How does a nanobody grip a surface where oily side chains lie right beside charged ones? The target, a bacterial winged helix-turn-helix domain, presents helices in which methionine, leucine and tyrosine mingle with aspartates. A binder has to cover the nonpolar parts without stranding those charges away from water. Every structure and binding verdict here comes from computation, not experiment.

Target sequence: MKKTDFIVQDLLSKIYQGAYNLNKLPNQRKLASSYKVSRFTIQKAIADLVDMGIISTIQGSGIFINKKALKIH

Starting nanobody: QVQLVETGGGLVQAGGSLRLSCAASGSTSGINFMGWFRQAPGKEREFVATIRVSSGRTYYADSVKGRFTISRDNGKNMVYLQMHSLKPEDTAIYYCAALIGSSLRGYRGGIYWGQGTQVTVSS

Backbone model:
Amino acid sequence: MKKTDFIVQDLLSKIYQGAYNLNKLPNQRKLASSYKVSRFTIQKAIADLVDMGIISTIQGSGIFINKKALKIH
Amino acid sequence: QVQLVETGGGLVQAGGSLRLSCAASGSTSGINFMGWFRQAPGKEREFVATIRVSSGRTYYADSVKGRFTISRDNGKNMVYLQMHSLKPEDTAIYYCAALIGSSLRGYRGGIYWGQGTQVTVSS
């Protein structure tokens, strides 16, 4: 399993378990450090999550969870 | 405008198997991923599995890896969740999801949800 795939799966699980109270993820540098991977690998994982509609990135502000993605109704 | 209809839920004994189906209709060309999520009473909703429409790349939650398989029909707007080795902890309402993505495509991105199908695993 690629490191990117694990990170996508792990982030999805944590998002839906409510691990990020402010609906904001750690920045890409912190994520790279936490997962012990390159920034490249984090960028690829984040791109997949954006492509799913689960998160959005706002340059200069961070990585945010889309509130609509957390609601079933 | 995407409508999702789940089928295949039911009551099964622990160790058993079920296959869930989801039919997507409407404006389906913008869907990037399809997937399954679940919610047990009194618990947070939980990611189960997703599949990328274009490539067939799959993602699974650790709790279901090796037991569940997500798949898709190329010529049909159908996604399936094959569940084996079911445990009481798998008891939940299972929701099909169509994942459009966050983009500048004239839609803001988002997730369409089905109404859910109940899966109950007895000991």

Residues are numbered sequentially along each chain, not by an antibody scheme. At the outset, the binder's CDR loops gather around target Asp48, Asp51 and Met52, while its framework meets target Leu12, Tyr16 and the tail around Ile72. Each candidate is compared with the parent sequence, the best design so far, and mutations always belong to the binder.

What happens with asparagine in place of Tyr59 in CDR2 and serine in place of Gly110 in CDR3? The pair is predicted to impair binding severely, and no reliable complex emerges. Tyr59 lies against target Asp5, Val8, Gln9 and Met52 and hydrogen-bonds to Asp48, whereas Gly110 only grazes Met52. The ring looks like the greater loss, but this candidate cannot separate the two.

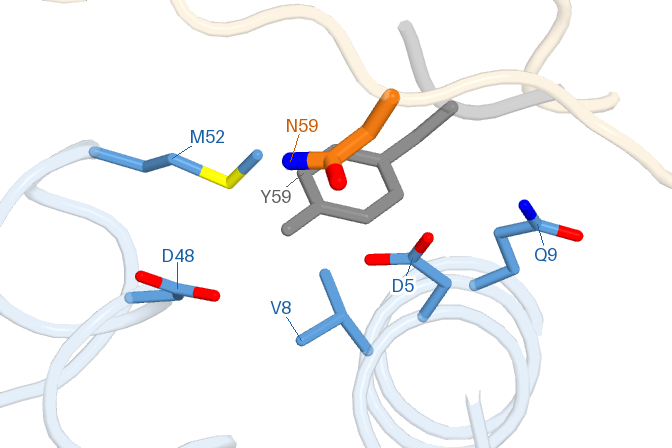
Asparagine in place of Tyr59 near target Asp5, Val8, Gln9, Asp48 and Met52, with the old side chain gray, the new one orange and target residues blue. Each close-up shows one of several predicted models, with close polar atoms joined by dashes; the discussion ignores those that don't recur across predictions.

How does the binder fare with threonine in place of Arg57 in CDR2 and isoleucine in place of Leu99 in CDR3? It is a far poorer predicted binder, with no dependable pose. Threonine cannot reproduce the arginine's salt bridge to target Asp48, and isoleucine reshapes the side chain resting on target Met52. Either could be responsible.

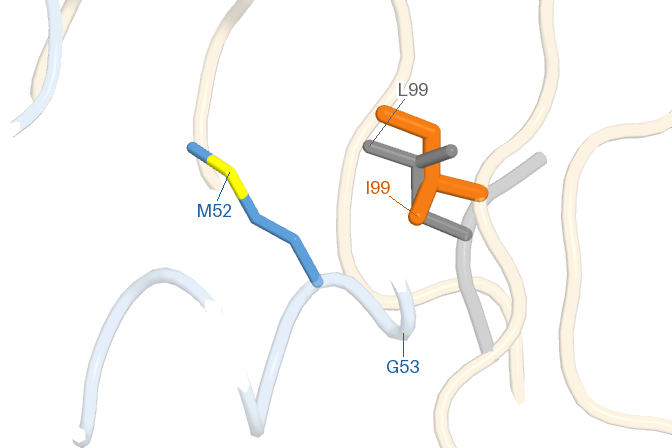
Isoleucine in place of Leu99, with target Met52 and Gly53.

What does asparagine in place of Tyr59 do alone? It is predicted to diminish binding sharply, leaving the docking uncertain. This mutation therefore suffices to explain the first result. Asparagine can hydrogen-bond, but probably offers too little surface to cover target Val8 and Gln9 as a ring does.

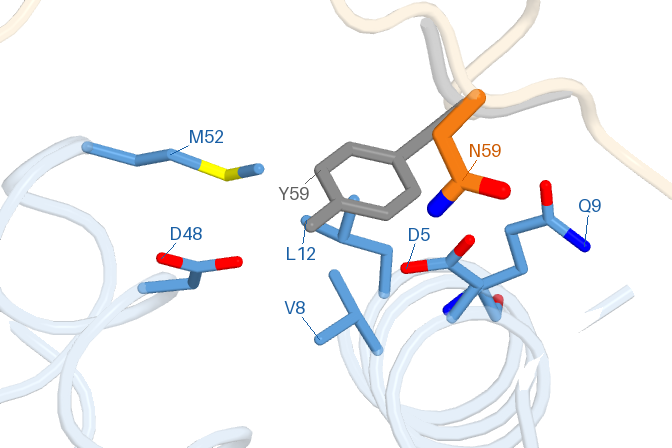
Asparagine in place of Tyr59, overlaid on the parent's pose, with target Asp5, Val8, Gln9, Leu12, Asp48 and Met52.

What about tryptophan in place of Tyr59, with glutamate in place of Ile111 in CDR3? This candidate scores far below the parent sequence and finds no convincing pose. The larger ring may crowd the tyrosine's site, or the charge may be unwelcome where isoleucine touches target Ala69.

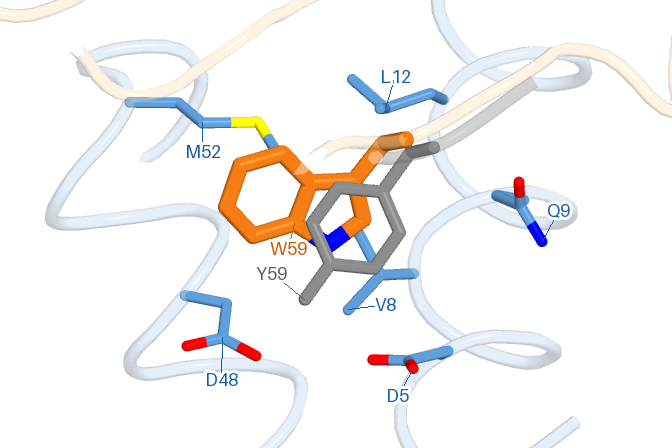
Tryptophan in place of Tyr59, with target Asp5, Val8, Gln9, Leu12, Asp48 and Met52.

How does CDR3 respond to alanine in place of Ile100 and proline in place of Ile111? The combination is predicted to improve binding and becomes the parent sequence. Alanine, like isoleucine, only skims target Asp51 and Met52, now also Gly53, and proline keeps the contact with target Ala69. Binder Ser102 even loses its hydrogen bond to the backbone of target Ile55. The contacts do not explain the gain, though less bulk or a stiffer loop might.

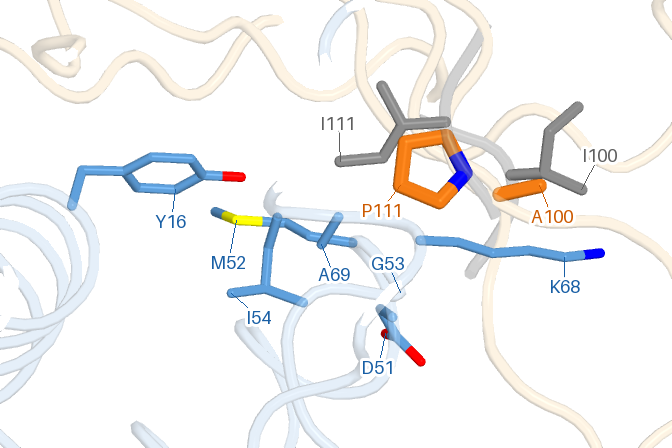
Proline in place of Ile111 and alanine in place of Ile100, with target residues including Asp51, Met52, Gly53 and Ala69.

What is the effect of histidine in place of Tyr59? It is computed to be favorable and is carried forward. Histidine still lies against target Asp5, Val8 and Gln9, but hydrogen-bonds to Asp5 instead of Asp48 and leaves Met52. Binder Phe33 now reaches Asp48, and binder Thr50 meets Met52. A compact polar ring seems to preserve the packing while giving its neighbors room.

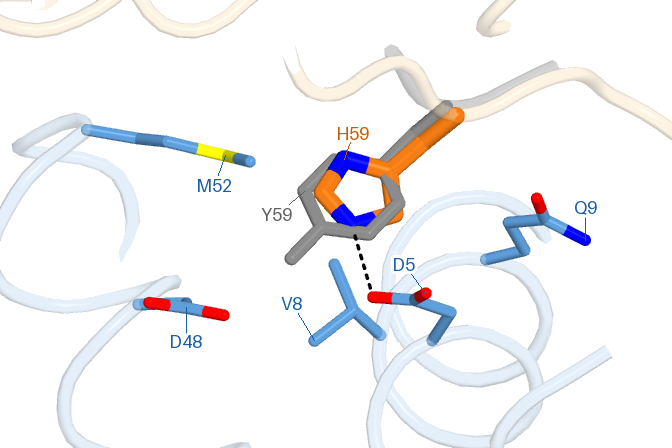
Histidine in place of Tyr59, with target Asp5, Val8, Gln9, Asp48 and Met52.

What follows from valine in place of Leu99? Predicted binding falls steeply, and the complex cannot be placed with confidence. Valine is shorter and branches next to the backbone, so it may miss target Met52 or distort the loop. The isoleucine tried earlier shares that branching.

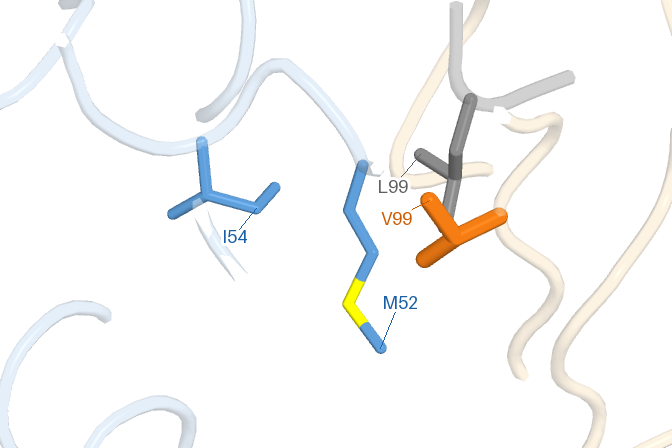
Valine in place of Leu99, with target Met52 and Ile54.

How do tryptophan in place of Pro111 and arginine in place of Tyr112 affect CDR3? Together they are computed to be highly unfavorable, with no credible pose. Tryptophan puts great bulk where proline meets target Ala69, and arginine brings positive charge where tyrosine brushes target Lys68. Crowding and repulsion are both plausible.

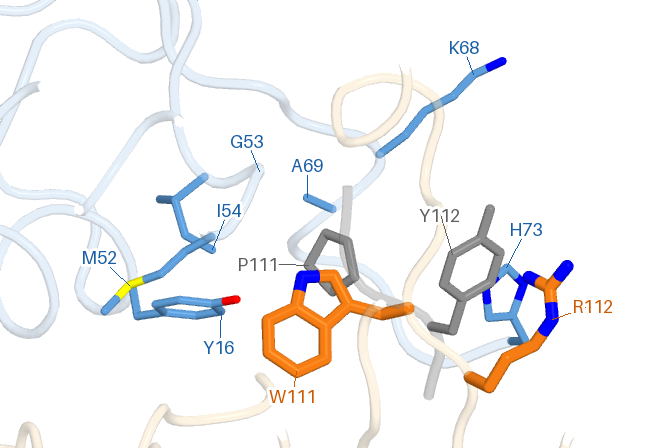
Tryptophan in place of Pro111 and arginine in place of Tyr112, with target residues including Tyr16, Lys68, Ala69 and His73.

What comes of valine in place of Gly101 in CDR3? The candidate is a much poorer predicted binder and lacks a trustworthy pose. Gly101 hydrogen-bonds to target Asp51, backbone to backbone. That close approach may require glycine's small size or its unusual backbone freedom.

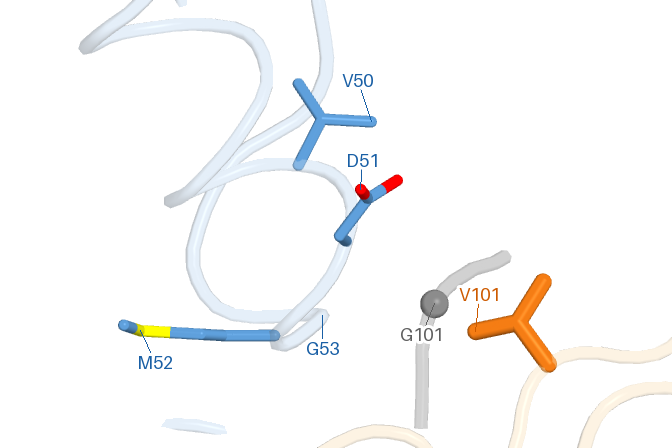
Valine in place of Gly101, overlaid on the parent's pose, with target Val50, Asp51, Met52 and Gly53.

What results from tyrosine in place of Phe33 in CDR1, aspartate in place of Gly110 and lysine in place of Tyr112? The set scores below the parent sequence. Tyr33 hydrogen-bonds to target Asp48 and stays on Met52, but no longer packs against Asp48 or Asp51. Asp110 bonds to target Asn66 and pairs with Lys68, Lys112 makes no lasting contact, and binder Thr50 leaves Met52. The new polar bonds may not repay the lost packing and the cost of shedding water.

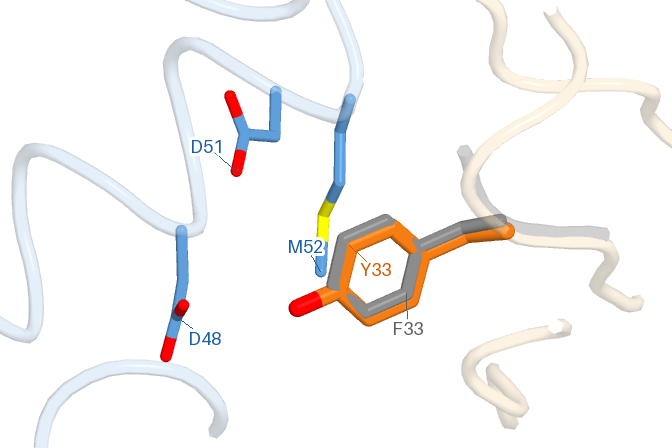
Tyrosine in place of Phe33, with target Asp48, Asp51 and Met52.

What about serine in place of Gly30 and proline in place of Asn32 in CDR1, plus valine in place of Leu104 in CDR3? These are predicted to boost binding, and all enter the parent sequence. Positions 30 and 104 have no steady target contact before or after. Proline stays against target Asp51 but gives up asparagine's hydrogen bond to its backbone. Binder Ala100 gains a backbone hydrogen bond with target Met52 and binder Phe47 reaches Tyr16, while binder Arg52 lets go of Asp51 and Thr50 of Met52. The loops may sit better, though no single mutation can be credited.

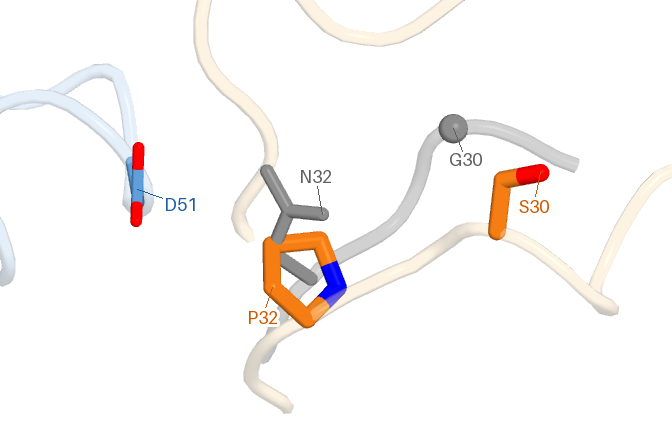
Proline in place of Asn32 and serine in place of Gly30, with target Asp51.

How does the design respond to lysine in place of Arg52 in CDR2 and serine in place of Ala100? Predicted binding is essentially unchanged, so the parent sequence stays. Lysine keeps the salt bridge to target Asp48, and serine keeps the backbone bond to target Met52. Binder Arg45 loses its hydrogen bond to the backbone of target Lys71, at little apparent cost.

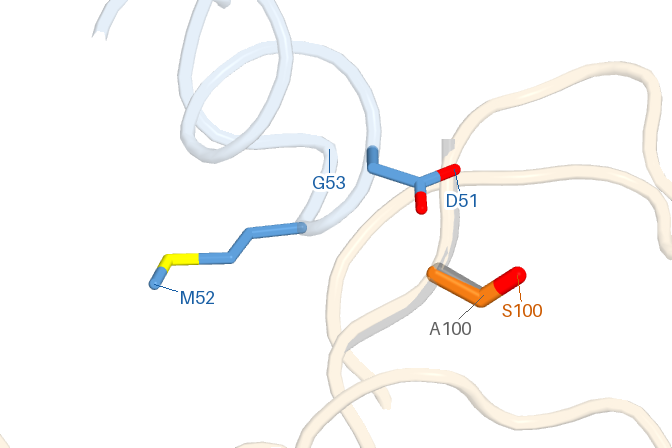
Serine in place of Ala100, with target Asp51, Met52 and Gly53.

What happens with glycine in place of Ala100, threonine in place of Pro111 and phenylalanine in place of Tyr112? They are predicted to impair binding greatly. Gly100 retains the bond to target Met52, Thr111 adds one to the backbone of target Ala69, and Phe112 drifts from target Lys68. Binder Arg52 regains target Asp51, but Gly101 loses its backbone bond to that residue. A more flexible CDR3 is one possible cause.

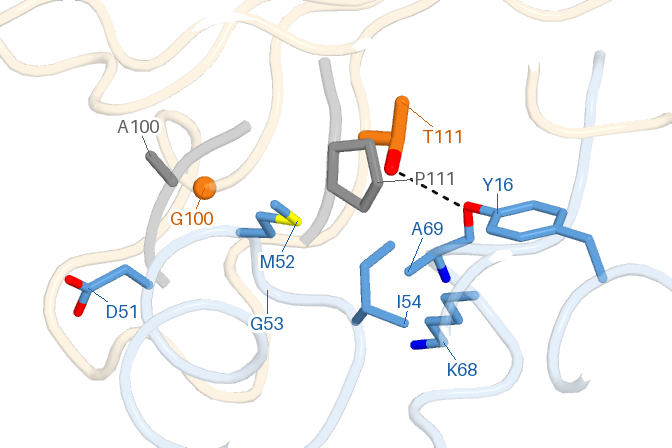
Threonine in place of Pro111 and glycine in place of Ala100, with target residues including Asp51, Met52 and Ala69.

What does CDR2 make of asparagine in place of Thr50 and asparagine in place of Arg57? The candidate scores far below its parent. Arg57, by now paired with target Asp5, gives up that salt bridge, and Thr50's faint contacts with target Leu12 and Met52 disappear. Both asparagines bond to target Gln9 as the binder shifts, taking its Phe33 from target Asp48 and Asp51 to Gln9 and Leu12. The new bonds apparently accompany a poorer fit.

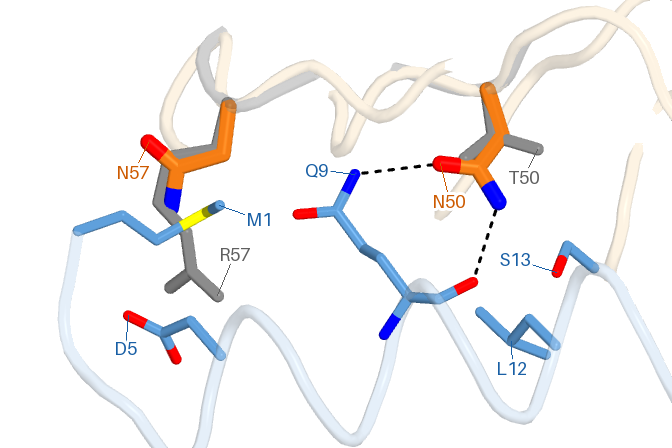
Asparagine in place of both Arg57 and Thr50, with the parent overlaid on the new pose beside target Met1, Asp5, Gln9, Leu12 and Ser13.

How do tyrosine in place of His59 and phenylalanine in place of Leu99 compare with the parent sequence? They make a far poorer predicted binder. Tyrosine trades the hydrogen bond to target Asp5 for Asp48 and returns to Met52, while phenylalanine touches both Met52 and Ile54. Binder Ala100 loses its backbone bond to Met52, suggesting that the extra bulk nudges CDR3 away.

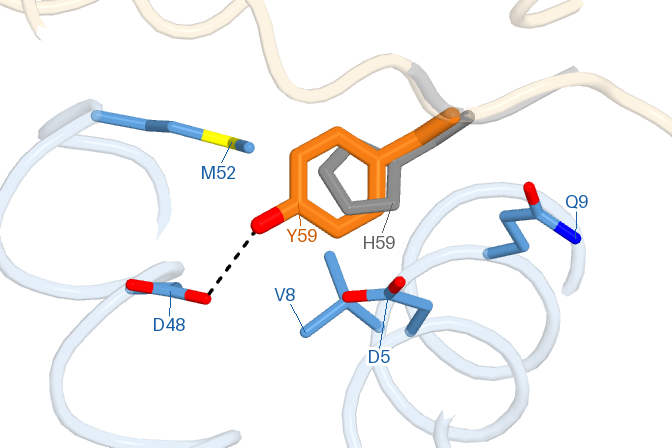
Tyrosine in place of His59, with target Asp5, Val8, Gln9, Asp48 and Met52.

What follows from glutamate in place of Pro32, tyrosine in place of Arg57 and lysine in place of Gly101? The trio is computed to be strongly unfavorable. In a shifted pose, Glu32 meets target Met52 instead of Asp51, Tyr57 lies on target Asp5 and Phe6 without a salt bridge, and Lys101 touches Asp51 without the backbone bond. Binder Phe33 again leaves Asp48 and Asp51. Losing several anchors at once probably lets the binder slide.

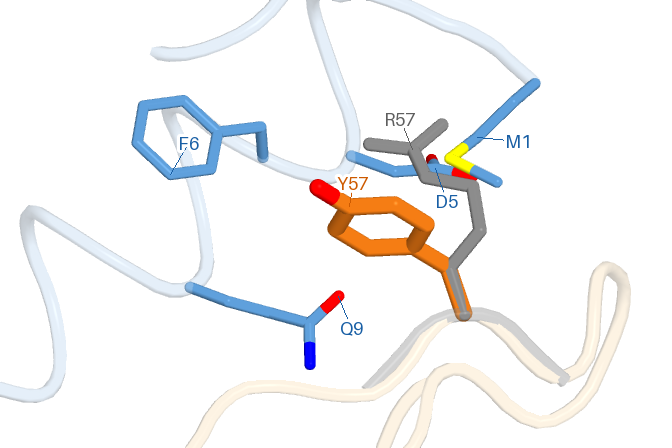
Tyrosine in place of Arg57, with the parent overlaid on the new pose beside target Met1, Asp5, Phe6 and Gln9.

What about lysine in place of Arg57 with arginine in place of Gly101? This pair is predicted to diminish binding heavily. Arg101 forms salt bridges with target Asp48 and Asp51, but the backbone bond is gone. Lys57, despite its charge, abandons target Asp5 for Met1 and Gln9, and binder Phe33 slides toward Val8 and Gln9. Matching charges evidently need not compensate for a displaced pose.

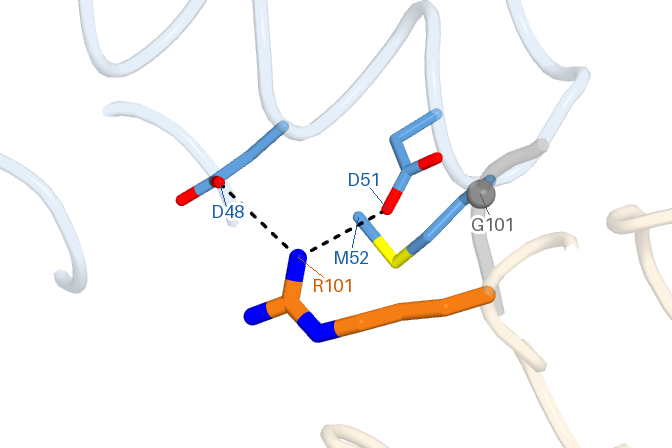
Arginine in place of Gly101, with the parent overlaid on the new pose beside target Asp48, Asp51 and Met52.

What is the result of tyrosine in place of His59, phenylalanine in place of Gly109 in CDR3 and aspartate in place of Gly110? It scores far below the parent sequence. Tyrosine again bonds to target Asp48 instead of Asp5. Phe109 forfeits glycine's backbone hydrogen bond to target Lys68, and Asp110 touches that lysine without a salt bridge. Binder Ala100 loses its bond to target Met52, as in the previous return to tyrosine, though neither candidate isolates that mutation.

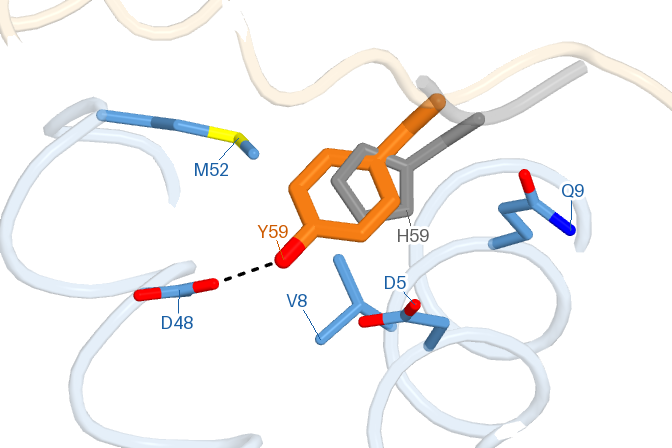
Tyrosine in place of His59, with target Asp5, Val8, Gln9, Asp48 and Met52.

What does alanine in place of Ser103 do in CDR3? It scores about level with the parent sequence and is not kept. Neither residue holds a target contact, so the hydroxyl appears dispensable. Binder Arg45 gains contact with target Tyr16 and loses its hydrogen bond to Lys71.

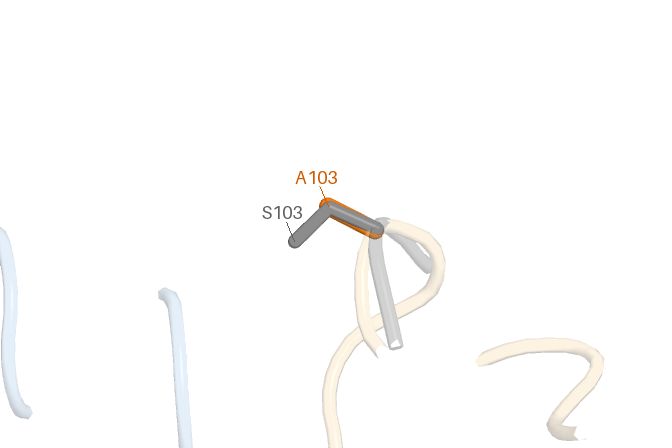
Alanine in place of Ser103, with no target residue near enough to draw.

The best design carries the mutations to Ser30, Pro32, His59, Ala100, Val104 and Pro111. It is a far better predicted binder than the starting nanobody, with a confidently modelled interface.

Final sequence: QVQLVETGGGLVQAGGSLRLSCAASGSTSSIPFMGWFRQAPGKEREFVATIRVSSGRTHYADSVKGRFTISRDNGKNMVYLQMHSLKPEDTAIYYCAALAGSSVRGYRGGPYWGQGTQVTVSS

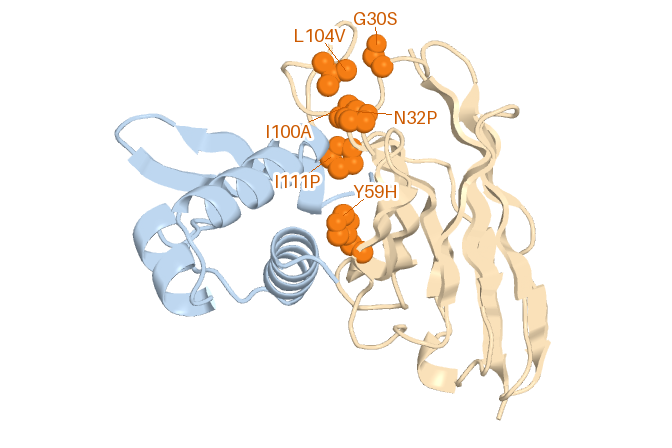
The final complex, with the target pale blue, the binder pale orange and side chains that differ from the start as orange spheres.

The predictions favor a close fit around target Asp48, Asp51 and Met52. On the binder, that means Pro32 and Phe33 for packing, leucine at 99, a small residue such as alanine or serine at 100, and glycine at 101, with the last two bonding through their backbones. Target Asp48 pairs with either arginine or lysine at binder position 52. The target helix bearing Asp5, Val8 and Gln9 suits a compact polar ring, histidine, at 59, and every candidate replacing the neighboring Arg57 scores lower, although always alongside other mutations.

Binder Gly109 and Pro111 meet target Lys68 and Ala69. Framework residues Phe37, Arg45, Phe47, Tyr95 and Trp113, never varied here, cover target Leu12, Tyr16 and Ile72 between them. The predictions argue against asparagine at 59, valine at 99 and larger residues at 101, and less conclusively against bulk or charge at 109 to 111. Above all, they disfavor extra hydrogen bonds and salt bridges that come at the expense of existing packing and backbone contacts.